# Shaping a minibinder to a DUF721 protein

The surface our binder covers begins at the target's arginine-rich N-terminus, follows a loop onto a helix lined with hydrophobic side chains, and ends on a second helix bearing a tryptophan among arginines. The target is a bacterial DUF721 domain-containing protein, and the binder, 85 residues long, meets it mainly with helices 1 and 3.

Target sequence: MSRRSPLRQPIPVGEVLQKILKPADLRLTEQRARIRWAWEQAVAEQFKAQSRLVDYQRKILWIEVPSSLWMQELQFVKPQILANLNELLGSGVVNDLRFRIGTEKQAKC

Starting binder: HVTKREARRLLRRFKRALRAFLRAWRALKRAQKEGDGKKTRKALRAFKREYRRVRKEVRKLLKNGVISPLNASFVFYLLDEYAKQ

This is the structural model for those sequences.
């Protein structure tokens, strides 16, 4: 295999990060960041301001929405969101999305 | 597109920058825990320098097609999560 041959596919960054980030050193922060990042990629833009990831436990993401209307909208697209999350995170990381209506506090961006 | 040799070189540069960033981050956290204002200001300056450097290396990887736009997005997000801590 020639080192001068063109790179045809991007290199997976996960292997690079795994070798440098120590398993326990910042694992909690890294996992939280990975799940939050994946949520932001997996949800369509029109829902981002109307949903807030509030918890991750036992492989369930808990999402607050501002109203029953938005809950209905998100429930309709839930299978697509879960599929996107599984592609980004791998299977077995997020098994379900749960929605609840939250009390509005401060305006979100 | 870059060659495989060029991609490995860029990855080595990124790995070095990422290790320096993490060392600077840990030094900042130690200084903050100790409550030493002088050490904290010095560690913060070093952290900001290494943060800029590692971000530059990620942009080089992206520009040269070594990592995908999606993976670059995650790396930038991860670096910012460290900066928030």

Every structure and every effect on binding here is computed by a prediction model, not measured. Each candidate makes a few swaps in the incumbent, the best design so far, and is compared with it. Swaps always refer to binder residues.

## 1. T3L and L18F

With T3L and L18F, predicted affinity increases greatly. In the opening loop, L3 rests on target R4 just as threonine did. On helix 1, F18 keeps leucine's contact with target I20 and also reaches L17. A broader ring covering more hydrophobic surface is the likelier explanation, though the swaps come together. Both enter the incumbent.

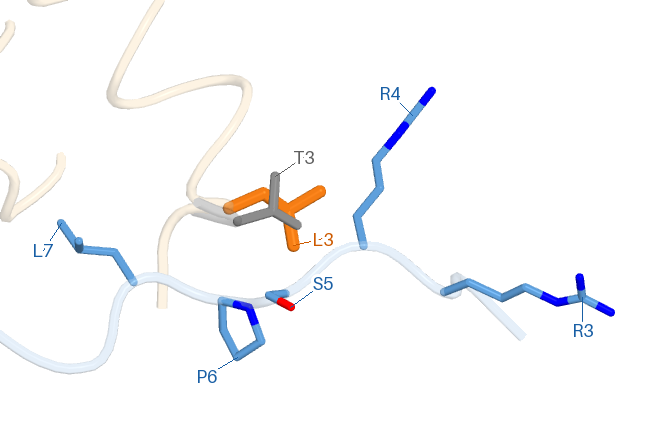
T3L beside target R3 to L7, with the old side chain gray, the new one orange and target residues blue. The close-ups each come from a single predicted structure, whose polar contacts are dashed; the description keeps to bonds found in a majority of the models.

## 2. R5K and N71D

R5K with N71D is predicted to strengthen binding. Binder K5 picks up packing and a backbone hydrogen bond with target R3. On helix 3, D71 adds a hydrogen bond to the backbone of target V13, plausibly because a carboxylate suits the exposed amides where a helix begins. We carry both forward.

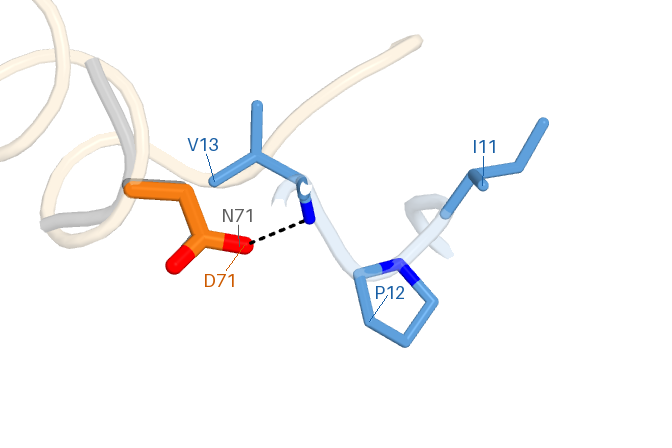
N71D with target I11, P12 and V13.

## 3. K15R and D71S

The pair K15R and D71S ranks far worse. On helix 1, R15 touches target I20 but gives up V16, which lysine also covered. S71 still lies against target V13, without the hydrogen bond. Either loss could matter, and the incumbent stays.

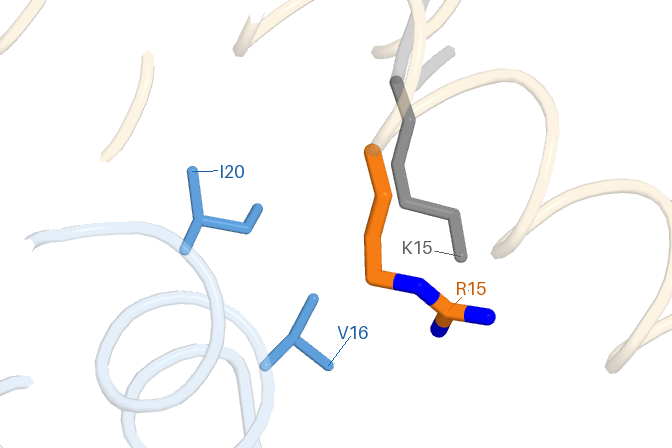
K15R with target V16 and I20.

## 4. F14N and K15R

Combining F14N with K15R is predicted to weaken binding severely. The model cannot place this binder reliably, so we have no new contacts to read. Binder F14 was covering target V16 and L17, a greasy patch that small, polar asparagine probably suits poorly. Arginine at 15 may contribute too.

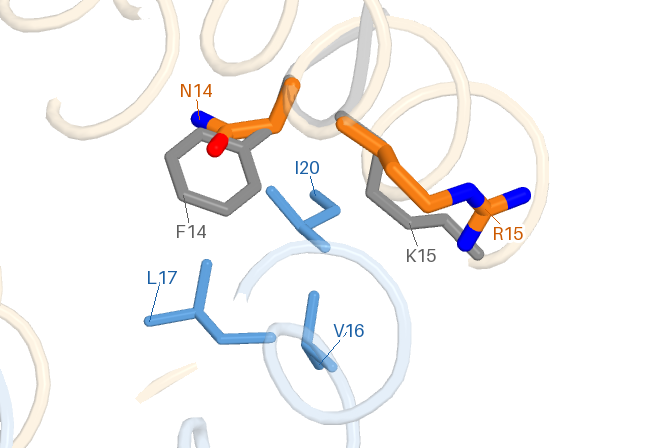
F14N and K15R, laid onto the earlier design's pose, with target V16, L17 and I20.

## 5. R8I and D71E

After R8I and D71E, predicted affinity decreases sharply, and no trustworthy pose emerges. Removing binder R8 from beside target R3 should relieve repulsion, which turns suspicion toward position 71. Glutamate keeps the charge but may be too long for aspartate's bond to the target backbone.

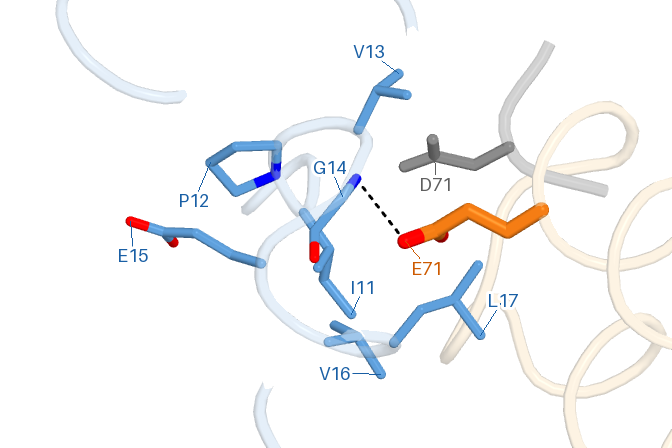
D71E with the target stretch from I11 to L17.

## 6. F14Y and Y82F

The candidate carrying F14Y and Y82F is predicted to bind worse. One hydroxyl arrives and another leaves. Y14 still covers target V16 and L17, perhaps at the cost of putting a polar group in hydrophobic surroundings. Late in helix 3, F82 stays on target L26 and T29 but loses tyrosine's hydrogen bond to the L26 backbone.

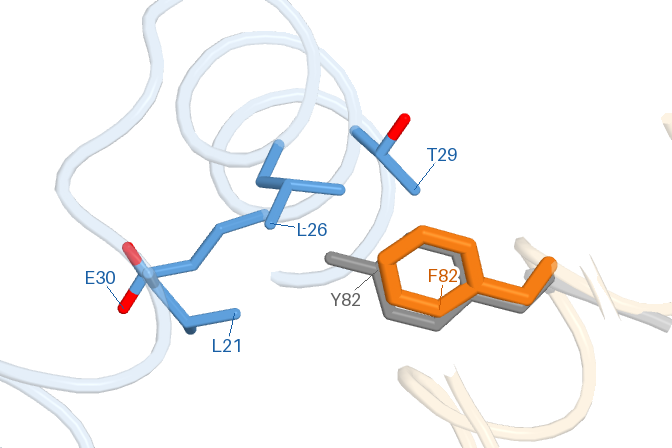
Y82F with target L21, L26, T29 and E30.

## 7. F18L and R19Q

F18L together with R19Q ranks much worse. Back to leucine, position 18 no longer reaches target L17, while Q19 only grazes the target I20 that arginine lay against. A new salt bridge from binder D71 to target R34 apparently cannot make up for the thinner packing.

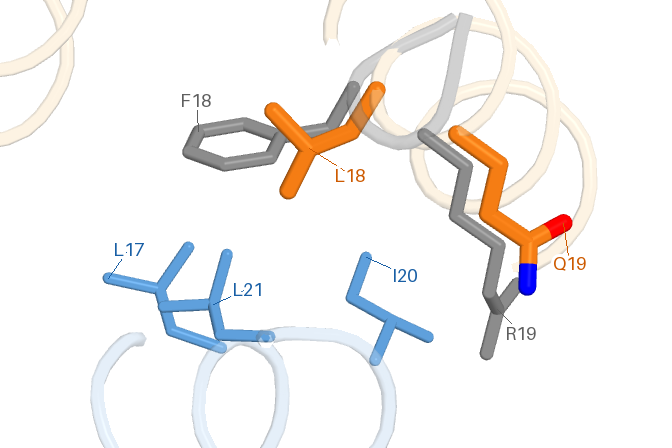
F18L and R19Q with target L17, I20 and L21.

## 8. F18Q and V66F

F18Q and V66F are predicted to weaken binding greatly, leaving the pose uncertain. Glutamine puts a polar amide where a ring covered target L17 and I20. Binder loop residue 66 was pairing with target I11 through its backbone, which a bulky neighbouring ring might disturb.

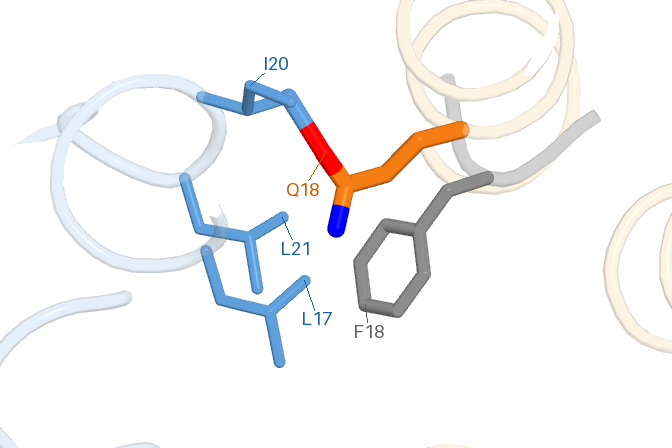
F18Q with target L17, I20 and L21.

## 9. F18L and L70E

Predicted affinity decreases steeply with F18L and L70E. Again L18 misses target L17. Near the start of helix 3, leucine lay against target W37 and L88, whereas E70 hardly meets even the tryptophan. A carboxylate is probably a poor partner for those nonpolar faces.

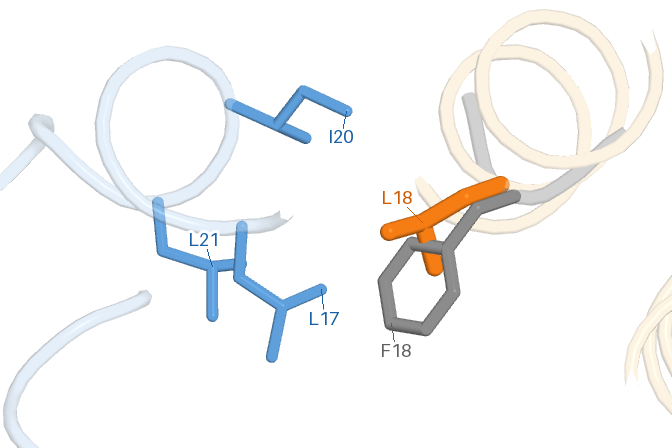
F18L with target L17, I20 and L21.

## 10. Y77V, Y82F and K84S

The trio Y77V, Y82F and K84S is predicted to bind better. On helix 3, V77 keeps target A33, R36 and W37 while letting go of E40. F82 again drops its hydrogen bond, and position 84 has no lasting contact before or after.

Nearby, binder L78 gains target T29 and A33, and binder F18 reaches target L21, so smaller side chains may let the helices settle closer. No swap is isolated, but the presence of Y82F here makes F14Y the likelier liability in candidate 6. This becomes the incumbent.

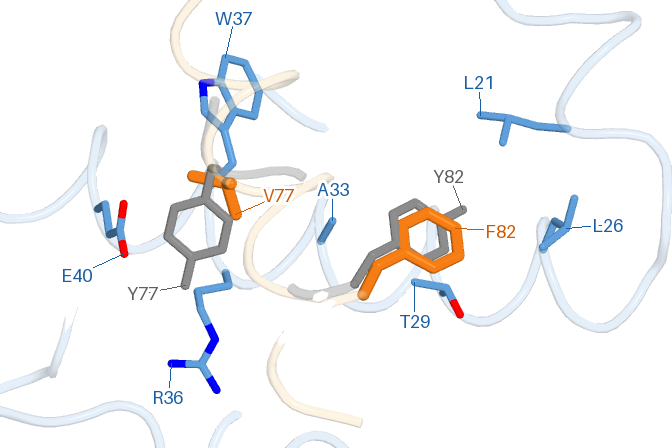
Y77V and Y82F with target L26, T29, A33, R36, W37 and E40.

## 11. L22Q, G65Y and L70V

L22Q, G65Y and L70V together rank far worse. Q22 adds a hydrogen bond to the backbone of target I20, and loop position 65 remains marginal. The shorter V70 still touches target W37 but loses Q41 and the backbone hydrogen bond to W37, suggesting that leucine's reach matters.

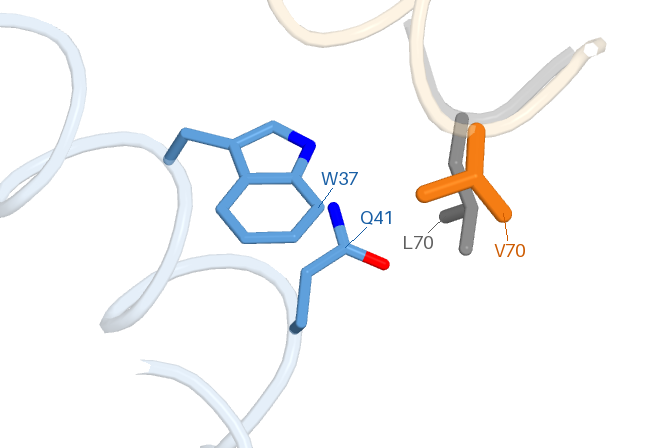
L70V with target W37 and Q41.

## 12. L11F and S73Y

Introducing L11F and S73Y is predicted to weaken binding considerably. On helix 1, F11 spreads from target V16 to I11 and V13, while binder F14 slips off V16. On helix 3, Y73 replaces serine's hydrogen bond to target W37 with packing. Crowding or the lost bond may outweigh the added surface.

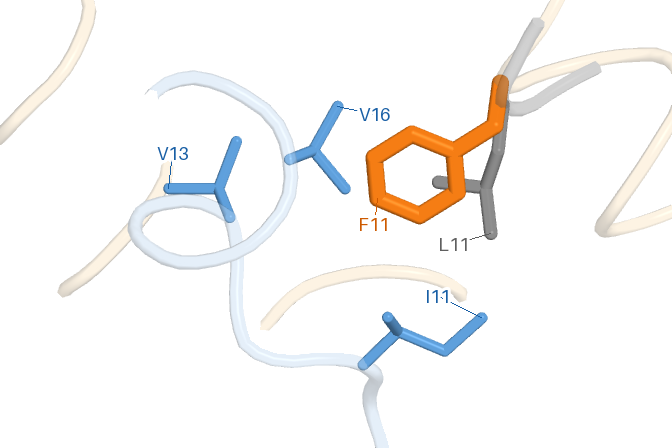
L11F with target I11, V13 and V16.

## 13. L22Y and Q85Y

With L22Y and Q85Y, the design is predicted to bind much worse. Y22 stays on target L26 and gains a hydrogen bond to D25. At the binder's C-terminus, Y85 leans on target L28 and R32, giving up glutamine's hydrogen bonds to T29 and R32. That polar site may prefer an amide.

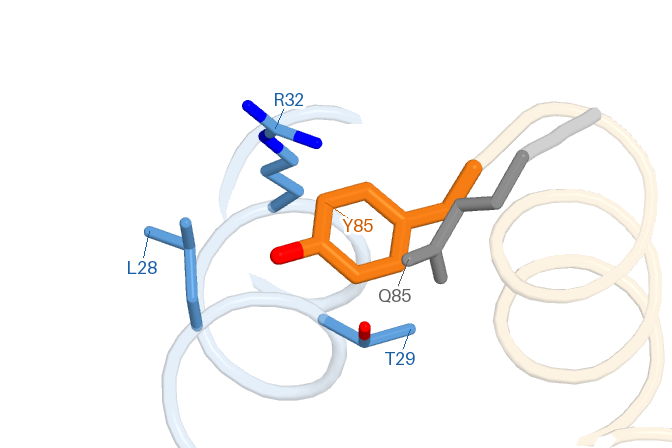
Q85Y with target L28, T29 and R32.

## 14. L3T and K5R

L3T and K5R leave predicted affinity essentially unchanged, so the incumbent remains. Both restore starting residues and keep their contacts with target R3 and R4, although binder R5 sits near the like charge of R4. We can infer that F18 and D71 probably drove the early gains.

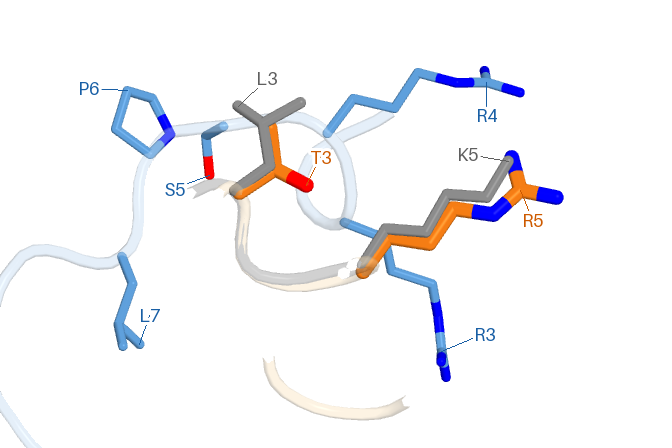
L3T and K5R with target R3 to L7.

## 15. F18W and R19Q

F18W paired with R19Q ranks far worse. W18 touches target I20 and L21 but misses L17, and Q19 loses steady contact altogether. Tryptophan may be too large to sit as phenylalanine does, though R19Q clouds that reading.

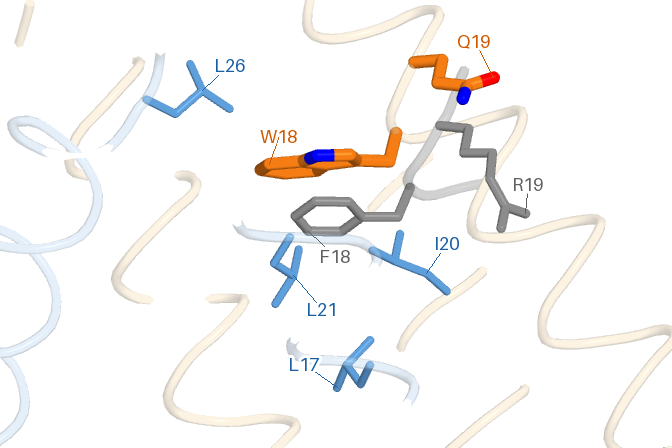
F18W and R19Q with target L17, I20, L21 and L26.

## 16. K4R and L11M

Swapping in K4R and L11M yields about the same rank. Binder R4 extends its packing to target S5 and P6, and flexible M11 adds target I11, while binder F14 loses target V16. The extra contacts bring no predicted benefit, and neither swap is kept.

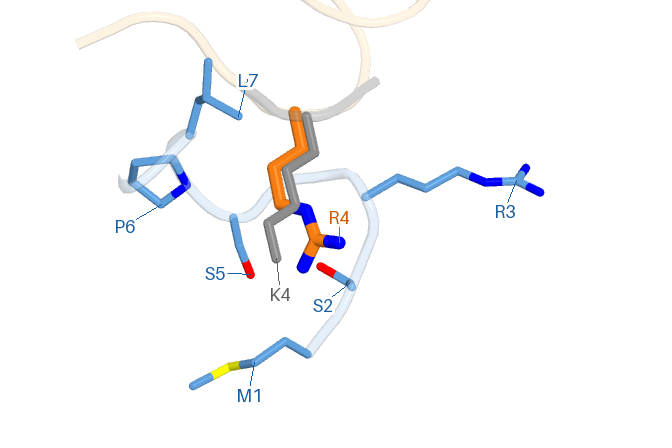
K4R with target R3, S5, P6 and L7.

## 17. K15M and F82Q

For K15M with F82Q, predicted affinity decreases markedly. M15 keeps target V16 and I20 and adds K19, but binder F18 leaves target L17. Q82 hydrogen-bonds to target T29 while abandoning L26. Lost hydrophobic cover at either place could be responsible.

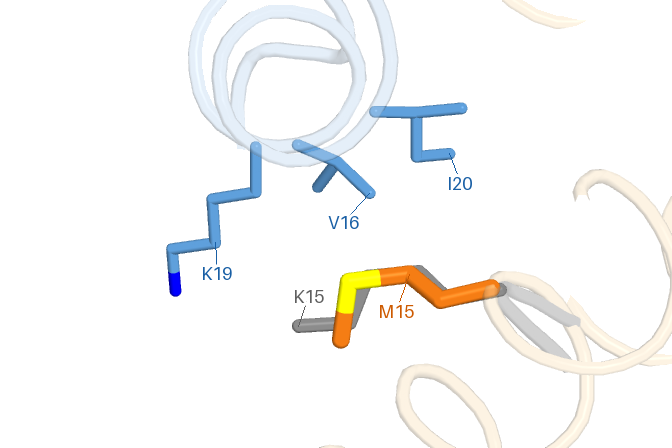
K15M with target V16, K19 and I20.

## 18. L3Y and E81R

L3Y and E81R are predicted to weaken binding greatly, and the pose shifts. Y3 touches more of the target's N-terminal stretch. On helix 3, however, E81 had salt bridges to target R32 and R36, while R81 merely brushes L28. Reversing the charge beside those arginines probably repels the helix.

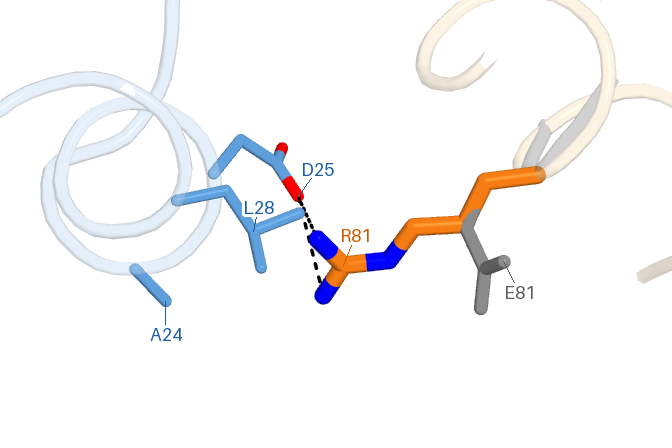
E81R, with the old binder laid onto the new pose, beside target A24, D25 and L28.

## What this target wants

The best design is candidate 10, which ranks far better than the start and has a confidently predicted interface. It carries T3L, R5K, L18F, N71D, Y77V, Y82F and K84S.

Final binder: HVLKKEARRLLRRFKRAFRAFLRAWRALKRAQKEGDGKKTRKALRAFKREYRRVRKEVRKLLKNGVISPLDASFVFVLLDEFASQ

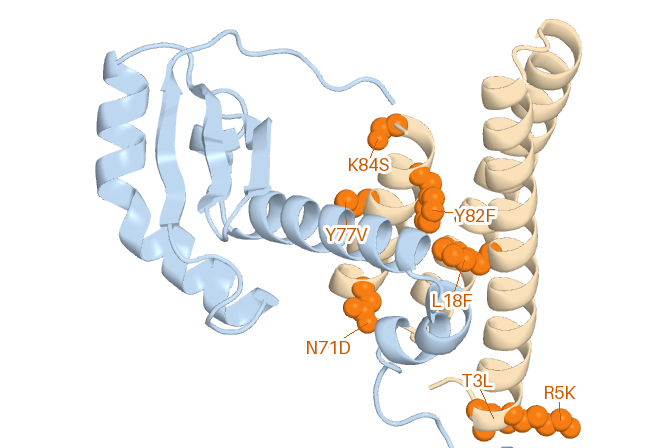
The final complex, target pale blue and binder pale orange, with side chains that differ from the start as orange spheres.

Because swaps come in groups, these preferences are inferences. Along helix 1, the predictions favor phenylalanines at binder positions 14 and 18, covering target V16, L17, I20 and L21, flanked by the long side chains of K15 and R19. Positions 3 to 5 look more forgiving.

Along helix 3, they favor leucine at 70, serine at 73 and compact valine at 77 around target W37, with binder F74 and L78 packed alongside and a ring at 82 over target L26. Polar groups need specific partners: binder D71 for the backbone of target V13, binder E81 for target R32 and R36, and binder Q85 for target T29 and R32.

The predictions argue against polar replacements on the hydrophobic patches, another length at 71, positive charge at 81, and bulk added merely to touch more of the target.